An asparagine on a helix of the target, the Mth938-like domain-containing protein, hydrogen-bonded to the backbone of the starting antibody Fv's first heavy-chain loop. All structures and outcomes here were computed, and remain likely but untested predictions.

Target: MAWEAGQGHYPYQATIDAYGDGGFRFAEMSHRGSLICLPSGMYAWHVEAAGDVTLVSLARVIESADNIDVLLIGMGPDIAAIPPEIRATLREKGVIVEAVSTGSAIRTYNVLLAENRAVGAALISVEKAR

Starting Fv: VH: QVQLQQSGADLVRPGASVKLSCTASGFDLTKLMIHWVKQRPEQGLEWIGRIYAQKGGTKYAPKFQDKATLTADTSSNTAYLQLSSLTSEDTAVYYCGRKSKGISWGQGTTLTVSS VL: DIVMTQSQKLMSTSVGDRVSITCKASQIVNEMVAWYQQKPGQSPKPLIYLASTRHTGVPDRFTGSGSGTDFTLTINNVQSDDLADYFCLQSFSVPMTFGAGTKLELK

The two are predicted to dock like this:
């Protein structure tokens, strides 16, 4: 994934095995940058900061709303507020949004995915794992 | 816009197997997560399981783990529920459903297991 | 498994009444509860998803409320077309589980 800079797509959903150093490790691969995780696969995400989390930057997630019940948004090293219209739009499509730190989002995402739940994640990369 | 068309009523003998179909129209099955439920008059609705056709991932309720098999044929845009070793307890209406905000169900297939 | 309990199996009502149908989860399910209406010979029709959001085309006399474990479907100004079975569904935990249903009939 990191070798396919900027536009990477891994066609299977995977748990996140490690994070930090500006990236994520999954499916025995390393990816630099932020990450979207959906039933359709793992995608590079160009968002680098909490302020860039918008309906536009989440378009790929919104397209998959019918296949997830819960979206975990990892807002970076600490939690941050998301625009209310994001929560409202996804709720109208039947998706509960949880916006937390990237580390917390990963932990919840991994548990739910291992339980074969309909879960997605949008994860802002961080330098240091917590 | 997405419609789930289920196969017609079926009458089968005890001990046999049956395969019920659920065809998606208006959407690509590889983008759907299909749920299956069983309804008997006095026992209500029971969730059998779900399948995500693109990934082939299945999850079953424990009660149905040895009774039901979920499969999908993406080329015909059809999901299947196979029921094995049929008994009179399998006489029910079976629904397939997909999430569209909440879950929306097909029209149902009546299965009668009779000697 | 999470048990969804609808304590009233049958409710008698009159056209114009306000009725409330309850559903209680044995564990926290947050807001991941849906309500369905079913008439004889028909598939379940979605009414409410995420505890309180009306499905497309559902009249506003149907309202859902609750979170956590206690959920209510309220029907204001009951119409004869509203006479049906009503049941809840939790989608928080696998296996998804349904309430046993509440039948609404004319008094």
């Amino acid at each position: 994934m990191a070798w396919e800079a900027g536009q990477g797509h891994y066609p299977y959903q995977a748990t996140i095995d490690a994070y930090g150093d500006g990236g994520f490790r999954f499916a025995e691969m390393s990816h630099r940058g932020s990450l979207i995780c959906l039933p359709s696969g793992m995608y590079a995400w160009h968002v680098e900061a909490a302020g860039d989390v918008t309906l536009v930057s989440l378009a790929r997630v919104i397209e998959s709303a019918d296949n997830i019940d819960v979206l975990l948004i990892g807002m970076g090293p600490d939690i941050a507020a998301i625009p209310p219209e994001i929560r409202a739009t996804l709720r109208e499509k039947g998706v509960i949004v949880e916006a937390v730190s990237t580390g917390s989002a990963i932990r919840t995402y991994n548990v739910l995915l291992a339980e074969n739940r309909a879960v997605g994640a949008a994860l802002i990369s961080v330098e240091k794992a917590r | 816009q997405v419609q789930l068309q289920q196969s017609g009523a079926d009458l089968v003998r005890p001990g046999a197997s049956v395969k019920l179909s659920c065809t998606a129209s208006g959407f690509d099955l590889t983008k759907l997560m299909i749920h299956w439920v069983k309804q008997r008059p006095e026992q209500g609705l029971e969730w059998i399981g779900r399948i995500y056709a693109q990934k082939g991932g299945t999850k079953y309720a424990p009660k149905f783990q040895d009774k039901a098999t979920l499969t999908a044929d993406t080329s015909s845009n059809t999901a299947y529920l196979q029921l094995s070793s049929l008994t009179s307890e399998d006489t029910a209406v079976y629904y397939c459903g997909r999430k569209s905000k909440g879950i929306s169900w097909g029209q149902g297939t009546t299965l009668t297991v009779s000697s | 498994d999470i048990v969804m309990t609808q304590s009233q199996k049958l409710m008698s009502t009159s056209v114009g009444d306000r009725v409330s149908i309850t559903c209680k989860a044995s564990q926290i399910v947050n807001e991941m509860v849906a309500w369905y209406q079913q008439k004889p010979g028909q598939s379940p029709k979605p009414l409410i998803y995420l505890a309180s959001t009306r499905h497309t085309g559902v009249p506003d006399r149907f309202t859902g409320s609750g979170s956590g474990t206690d959920f209510t479907l309220t029907i204001n100004n009951v119409q004869s077309d509203d006479l049906a079975d009503y049941f809840c569904l939790q989608s928080f935990s696998v296996p998804m589980t349904f309430g046993a249903g509440t039948k609404l009939e004319l008094k």

Numbering runs sequentially along each chain. Antibody residues are marked heavy or light; all others are the target's. Each mutant was built from and compared with the incumbent, the best design so far.

## Mutant 1

Light E31K with light Y49L gave a large predicted loss. No reliable pose emerged. Light E31 in CDR-L1 had salt-bridged R91, which lysine would probably repel. Framework residue light Y49 had lain against E92 and G94 and hydrogen-bonded to the E92 backbone, which leucine's side chain cannot do.

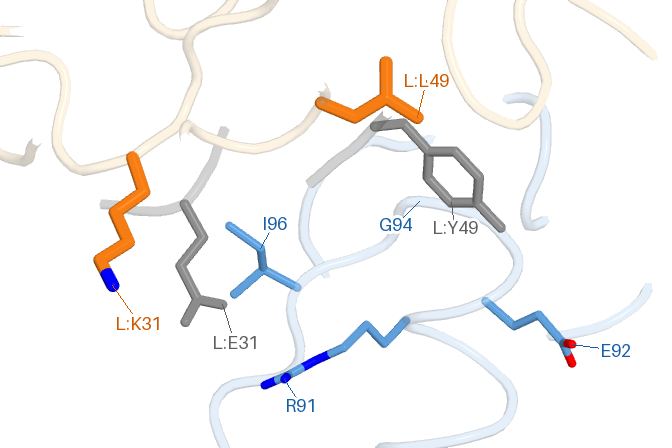
Light Y49L and E31K near R91, E92 and G94, with old side chains gray, new ones orange and target residues blue. These views use one predicted model apiece and draw its polar contacts as dashes; some don't hold up in repeat predictions, and the text doesn't count them.

## Mutant 2

Predicted affinity fell sharply with heavy R50K, heavy K59R and light F92S. In CDR-H2, heavy R50 had bonded to the N116 backbone and heavy K59 had rested on N116; the light F92 backbone had bonded to R117. Charge was conserved, yet the placement became uncertain, suggesting that shape mattered along this loop.

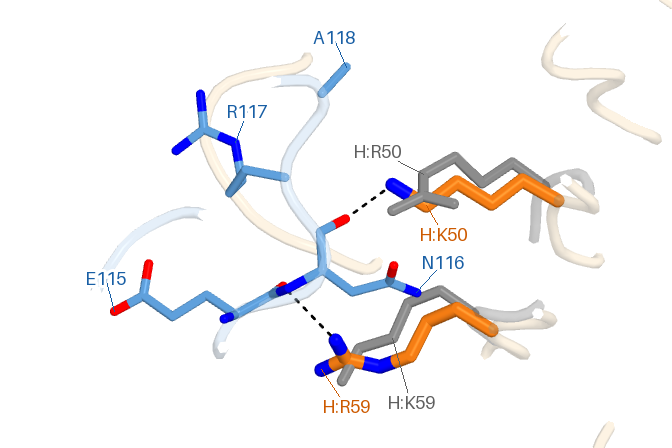
Heavy R50K and K59R beside N116 and R117.

## Mutant 3

Heavy R50A with light Y49W, S91L and F92I was computed to be strongly unfavorable. Alanine could not keep the bond to N116, and tryptophan lacked the hydroxyl suited to the E92 backbone. Light S91 had only grazed D69 and R117. Without a dependable pose, the cause stayed open.

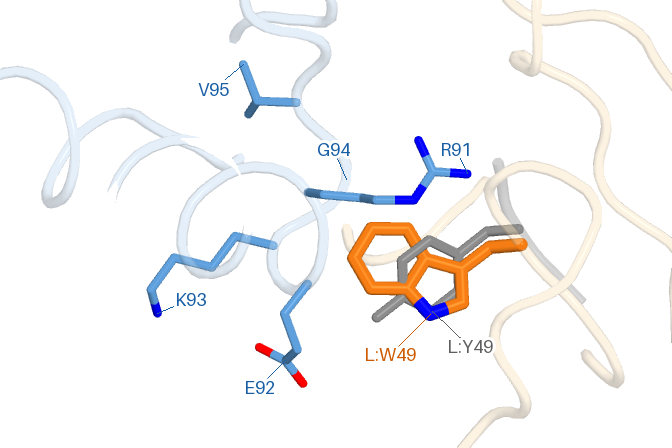
Light Y49W, laid onto the earlier pose, near E92 and G94.

## Mutant 4

Heavy K31E and light A51V brought a large predicted loss. Docking was uncertain. Heavy K31 had bonded to N67 through its backbone, and light A51 had no steady contact, so the contacts explained little. Glutamate may have been unwelcome near the acidic D66.

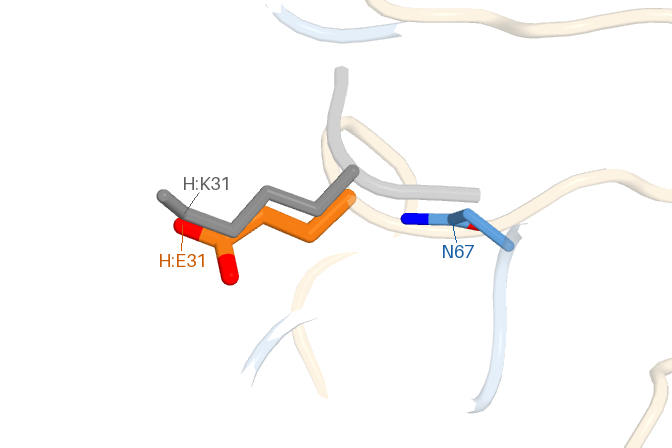
Heavy K31E beside N67.

## Mutant 5

With heavy L32F and R50G, predicted affinity dropped steeply. Phenylalanine settled against P39, S40 and N67, where leucine had only brushed N67. However, glycine gave up the N116 bond, the pose shifted, and heavy K99 lost its bond to the K93 backbone. The added packing apparently did not compensate.

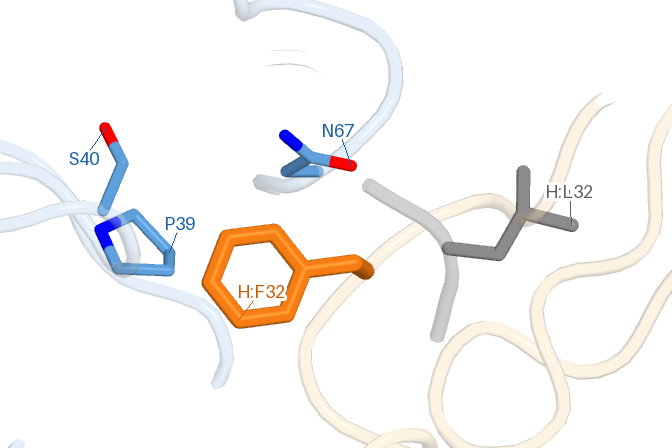
Heavy L32F near P39, S40 and N67.

## Mutant 6

A large predicted loss followed heavy K59Q and S100T. The lysine had leaned on N116, and the CDR-H3 serine had hardly met D66. Losing positive charge near E115 or crowding the loop might have contributed, but no trustworthy pose was available to tell.

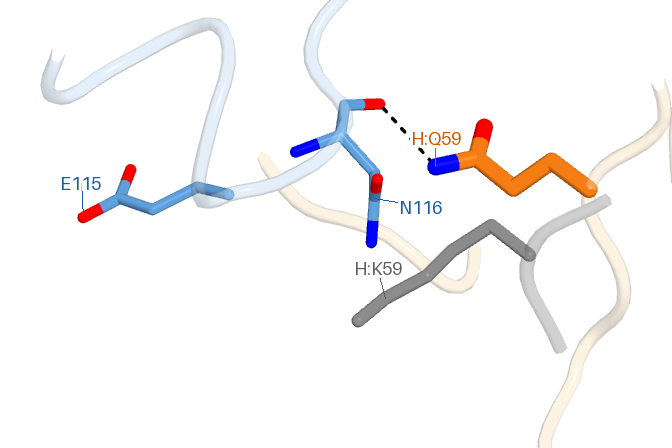
Heavy K59Q beside E115 and N116.

## Mutant 7

Heavy L32I, light Y49D and light S93F were together computed to be very unfavorable. The complex was poorly defined. Heavy L32 and light S93 had been marginal contacts, whereas aspartate replaced the ring covering E92 and G94 with a short acid that E92 could repel.

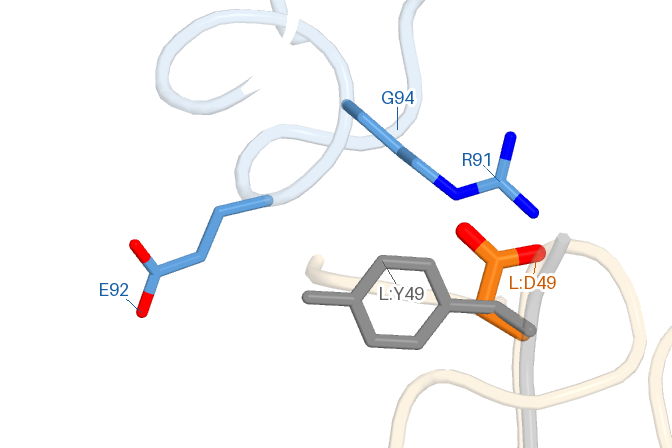
Light Y49D near R91, E92 and G94.

## Mutant 8

Predicted affinity fell heavily under heavy L32Q, heavy M33I and light M32N. No clear pose remained. Light M32 had covered D69, V70 and I96, a partly nonpolar patch that asparagine probably suited poorly. Branched isoleucine may also have disturbed the heavy M33 backbone bond to N67.

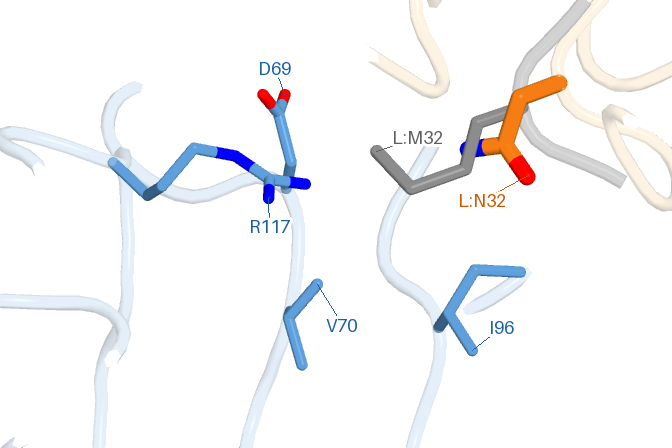
Light M32N near D69, V70 and I96.

## Mutant 9

Heavy K31L plus light Y49N produced a large predicted loss. The binding mode was unresolved. Leucine removed a charge beside N67, and asparagine was probably too short to replace tyrosine over E92 and G94.

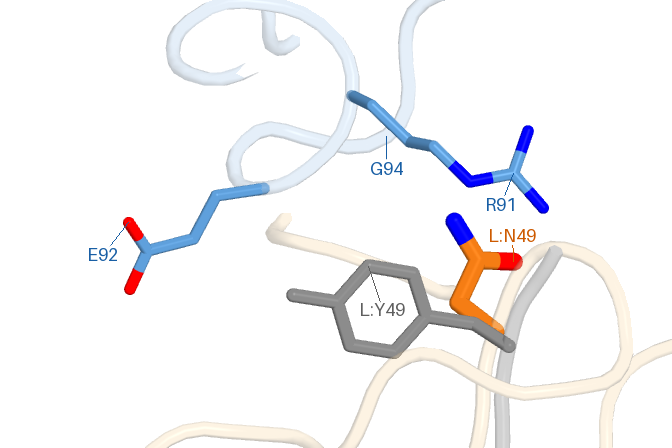
Light Y49N near E92 and G94.

## Mutant 10

Heavy Y52F and K55N with light S91T and F92Y gave a predicted gain and became the incumbent. Heavy F52 extended its packing from P39 to S40. Heavy N55, replacing a lysine that skimmed Q13, lay against Y12 and bonded to the P39 backbone, as a short amide readily can.

Light Y92 kept the backbone bond to R117 and added packing there, while light T91 stayed peripheral. Heavy M33 gained contact with P39, and heavy K101 left K93. No single mutation could be credited.

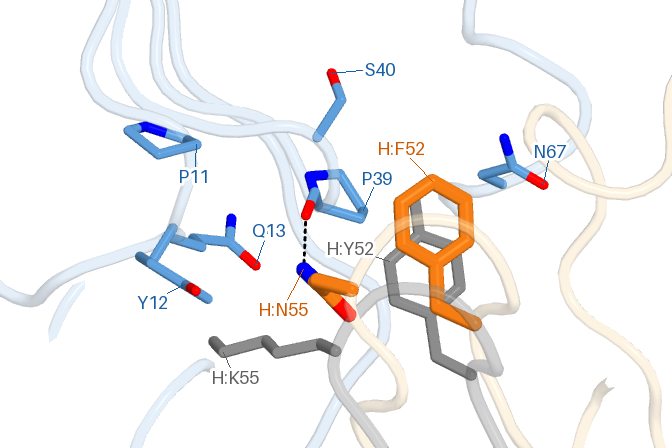
Heavy Y52F and K55N near Y12, P39 and S40.

## Mutant 11

Heavy L32V, heavy K99R and light Y49R were computed to be highly unfavorable. No convincing pose was found. Heavy K99 in CDR-H3 had bonded to the backbones of A65, I68, K93 and G94, a pocket that may fit lysine's compact tip better than arginine's broad one. Light R49 also brought positive charge near R91.

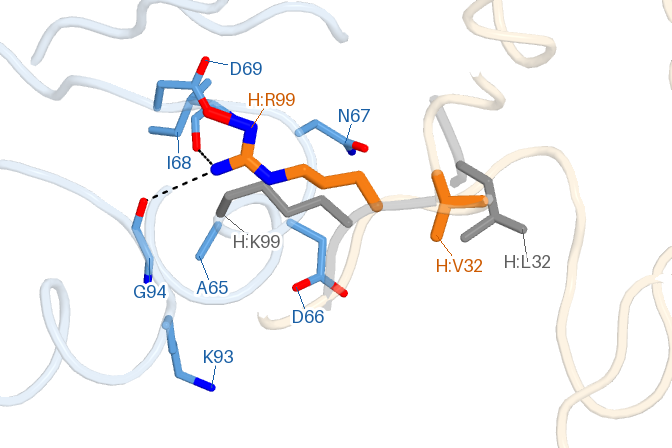
Heavy K99R and L32V near A65, N67, I68 and G94.

## Mutant 12

Predicted affinity fell markedly with heavy R50Q and F52S plus light M32Q and Y92Q. Placement was unreliable. The rings against P39 and R117, the methionine against V70 and the arginine reaching N116 all became neutral polar residues, probably sacrificing both packing and reach.

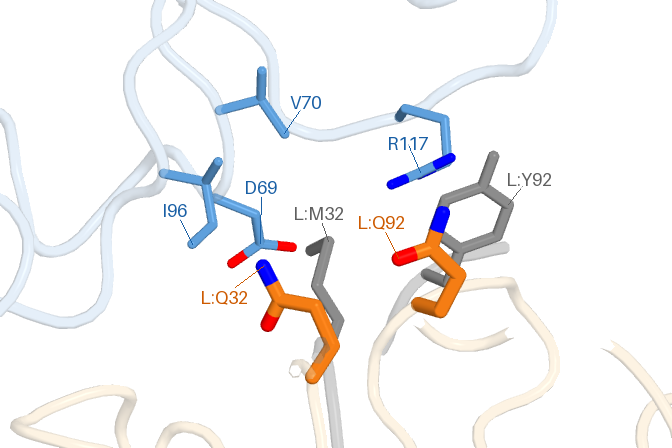
Light M32Q and Y92Q near D69, V70 and R117.

## Mutant 13

Predicted affinity rose with heavy M33W and light Y92H, making this the incumbent. Tryptophan kept methionine's contacts with P39 and N67 and added a bond to the N67 backbone, presumably through its ring NH. Histidine preserved the R117 contacts. Heavy Q54 gained a bond to the S40 backbone, and heavy K99 a salt bridge with D69. Tryptophan was a plausible contributor, though not tested alone.

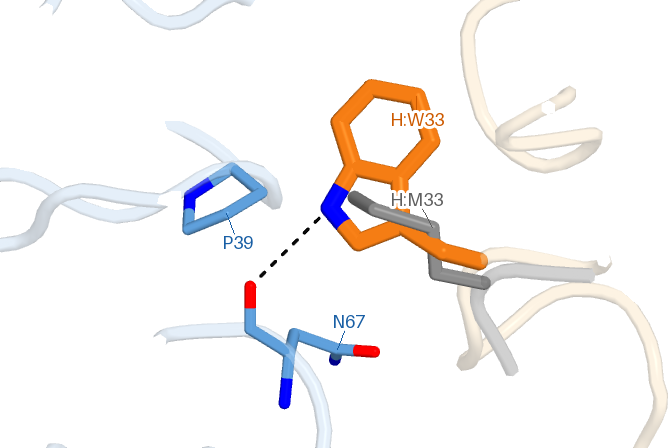
Heavy M33W against P39 and N67.

## Mutant 14

Heavy R50M, F52P and R98K with light S52D led to a large predicted loss. The pose was indeterminate. Methionine could not supply the N116 bond, proline removed the ring over P39 and S40, and lysine may have altered the salt bridge to D66. Light S52 had scarcely reached R91.

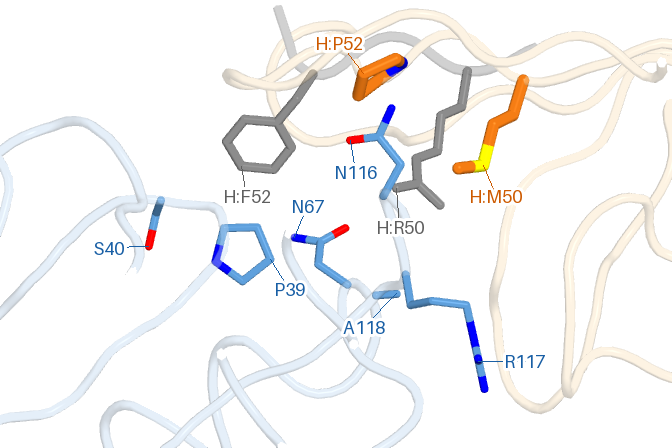
Heavy R50M and F52P near P39, S40 and N116.

## Mutant 15

For heavy L32H, R50Y and K99T with light E31L, predicted affinity fell a long way. The Fv docked differently. Heavy T99 left the D69 pocket for P11, Y12 and S40; heavy Y50 met P11; light L31 met T15, L113 and A114; and heavy H32 had no steady partner. Removing the charged anchors to D69, N116 and R91 probably released the original pose.

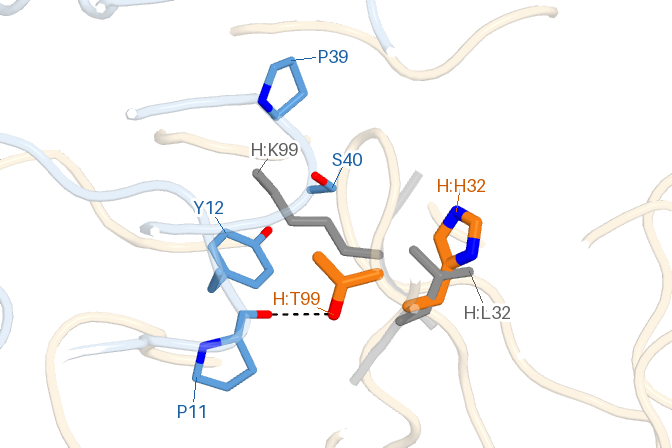
Heavy K99T and L32H near P11, Y12, P39 and S40, with the old binder laid onto the new pose.

## Mutant 16

Heavy L32H, heavy G102A and light T53D were computed to be favorable and were carried forward. Histidine packed against D66, which leucine had only brushed, so it was evidently tolerated in this setting. Light D53 in CDR-L2 turned a glancing contact into a salt bridge with R91, complementing light E31. Heavy A102, like the glycine, had no steady contact.

Heavy N55 gained a bond to the P11 backbone, while heavy Q54 left S40 and heavy K99 lost its A65 bond. The individual contributions were not separated.

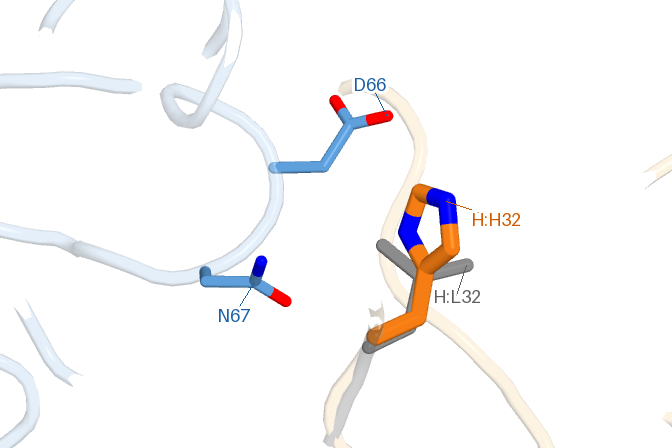
Heavy L32H beside D66 and N67.

## Mutant 17

Heavy R98Y, K99R and S100M gave a predicted loss. Tyrosine forfeited the D66 salt bridge. Arginine touched only D66, losing lysine's links to I68, D69 and G94. Heavy M100 gained a backbone bond with D66 and packing against N67 and A118, and heavy H32 and Q54 bonded to D66 and S40. However, light E31, M32 and Y49 lost interactions with R91, V70 and E92, suggesting that the light chain had loosened.

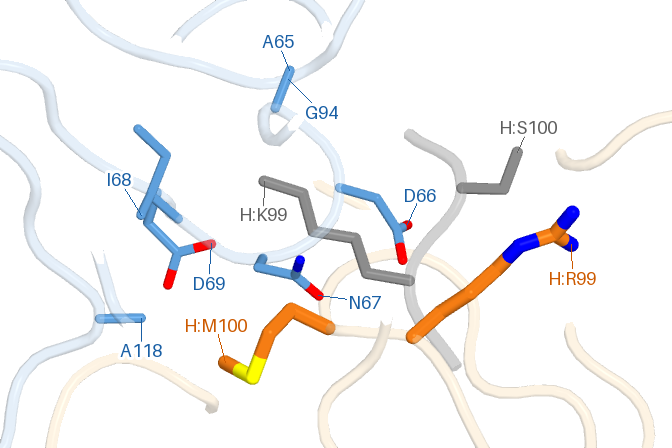
Heavy K99R and S100M near D66, N67, D69 and G94.

## What the target wants

Mutant 16 was the best overall, a large predicted gain over the start with a confidently modelled interface. It carried heavy L32H, M33W, Y52F, K55N and G102A, and light T53D, S91T and F92H.

Final Fv: VH: QVQLQQSGADLVRPGASVKLSCTASGFDLTKHWIHWVKQRPEQGLEWIGRIFAQNGGTKYAPKFQDKATLTADTSSNTAYLQLSSLTSEDTAVYYCGRKSKAISWGQGTTLTVSS VL: DIVMTQSQKLMSTSVGDRVSITCKASQIVNEMVAWYQQKPGQSPKPLIYLASDRHTGVPDRFTGSGSGTDFTLTINNVQSDDLADYFCLQTHSVPMTFGAGTKLELK

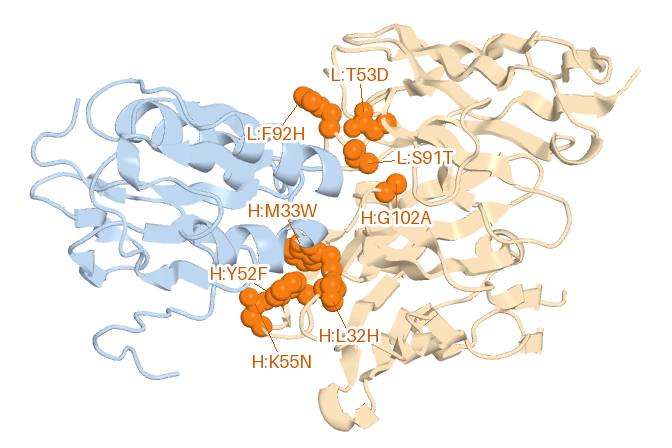
The final complex, target pale blue and binder pale orange, with side chains that differ from the start as orange spheres.

The predictions favor matched charges: lysine at heavy 99 for D69 and the nearby backbone, arginine at heavy 98 for D66, and acids at light 31 and 53 for R91. They favor rings at heavy 33 and 52 over P39 and N67, and at light 92 against R117. Target backbone is best met by heavy R50 at N116, heavy N55 at P11 and P39, and light Y49 at E92, with light M32 and L50 covering V70 and I96.

They disfavor positive charge facing R91, polar replacements for light M32, and replacing heavy R50, heavy K99 or light Y49, even conservatively. Because mutations always came in groups, these preferences remain inferences.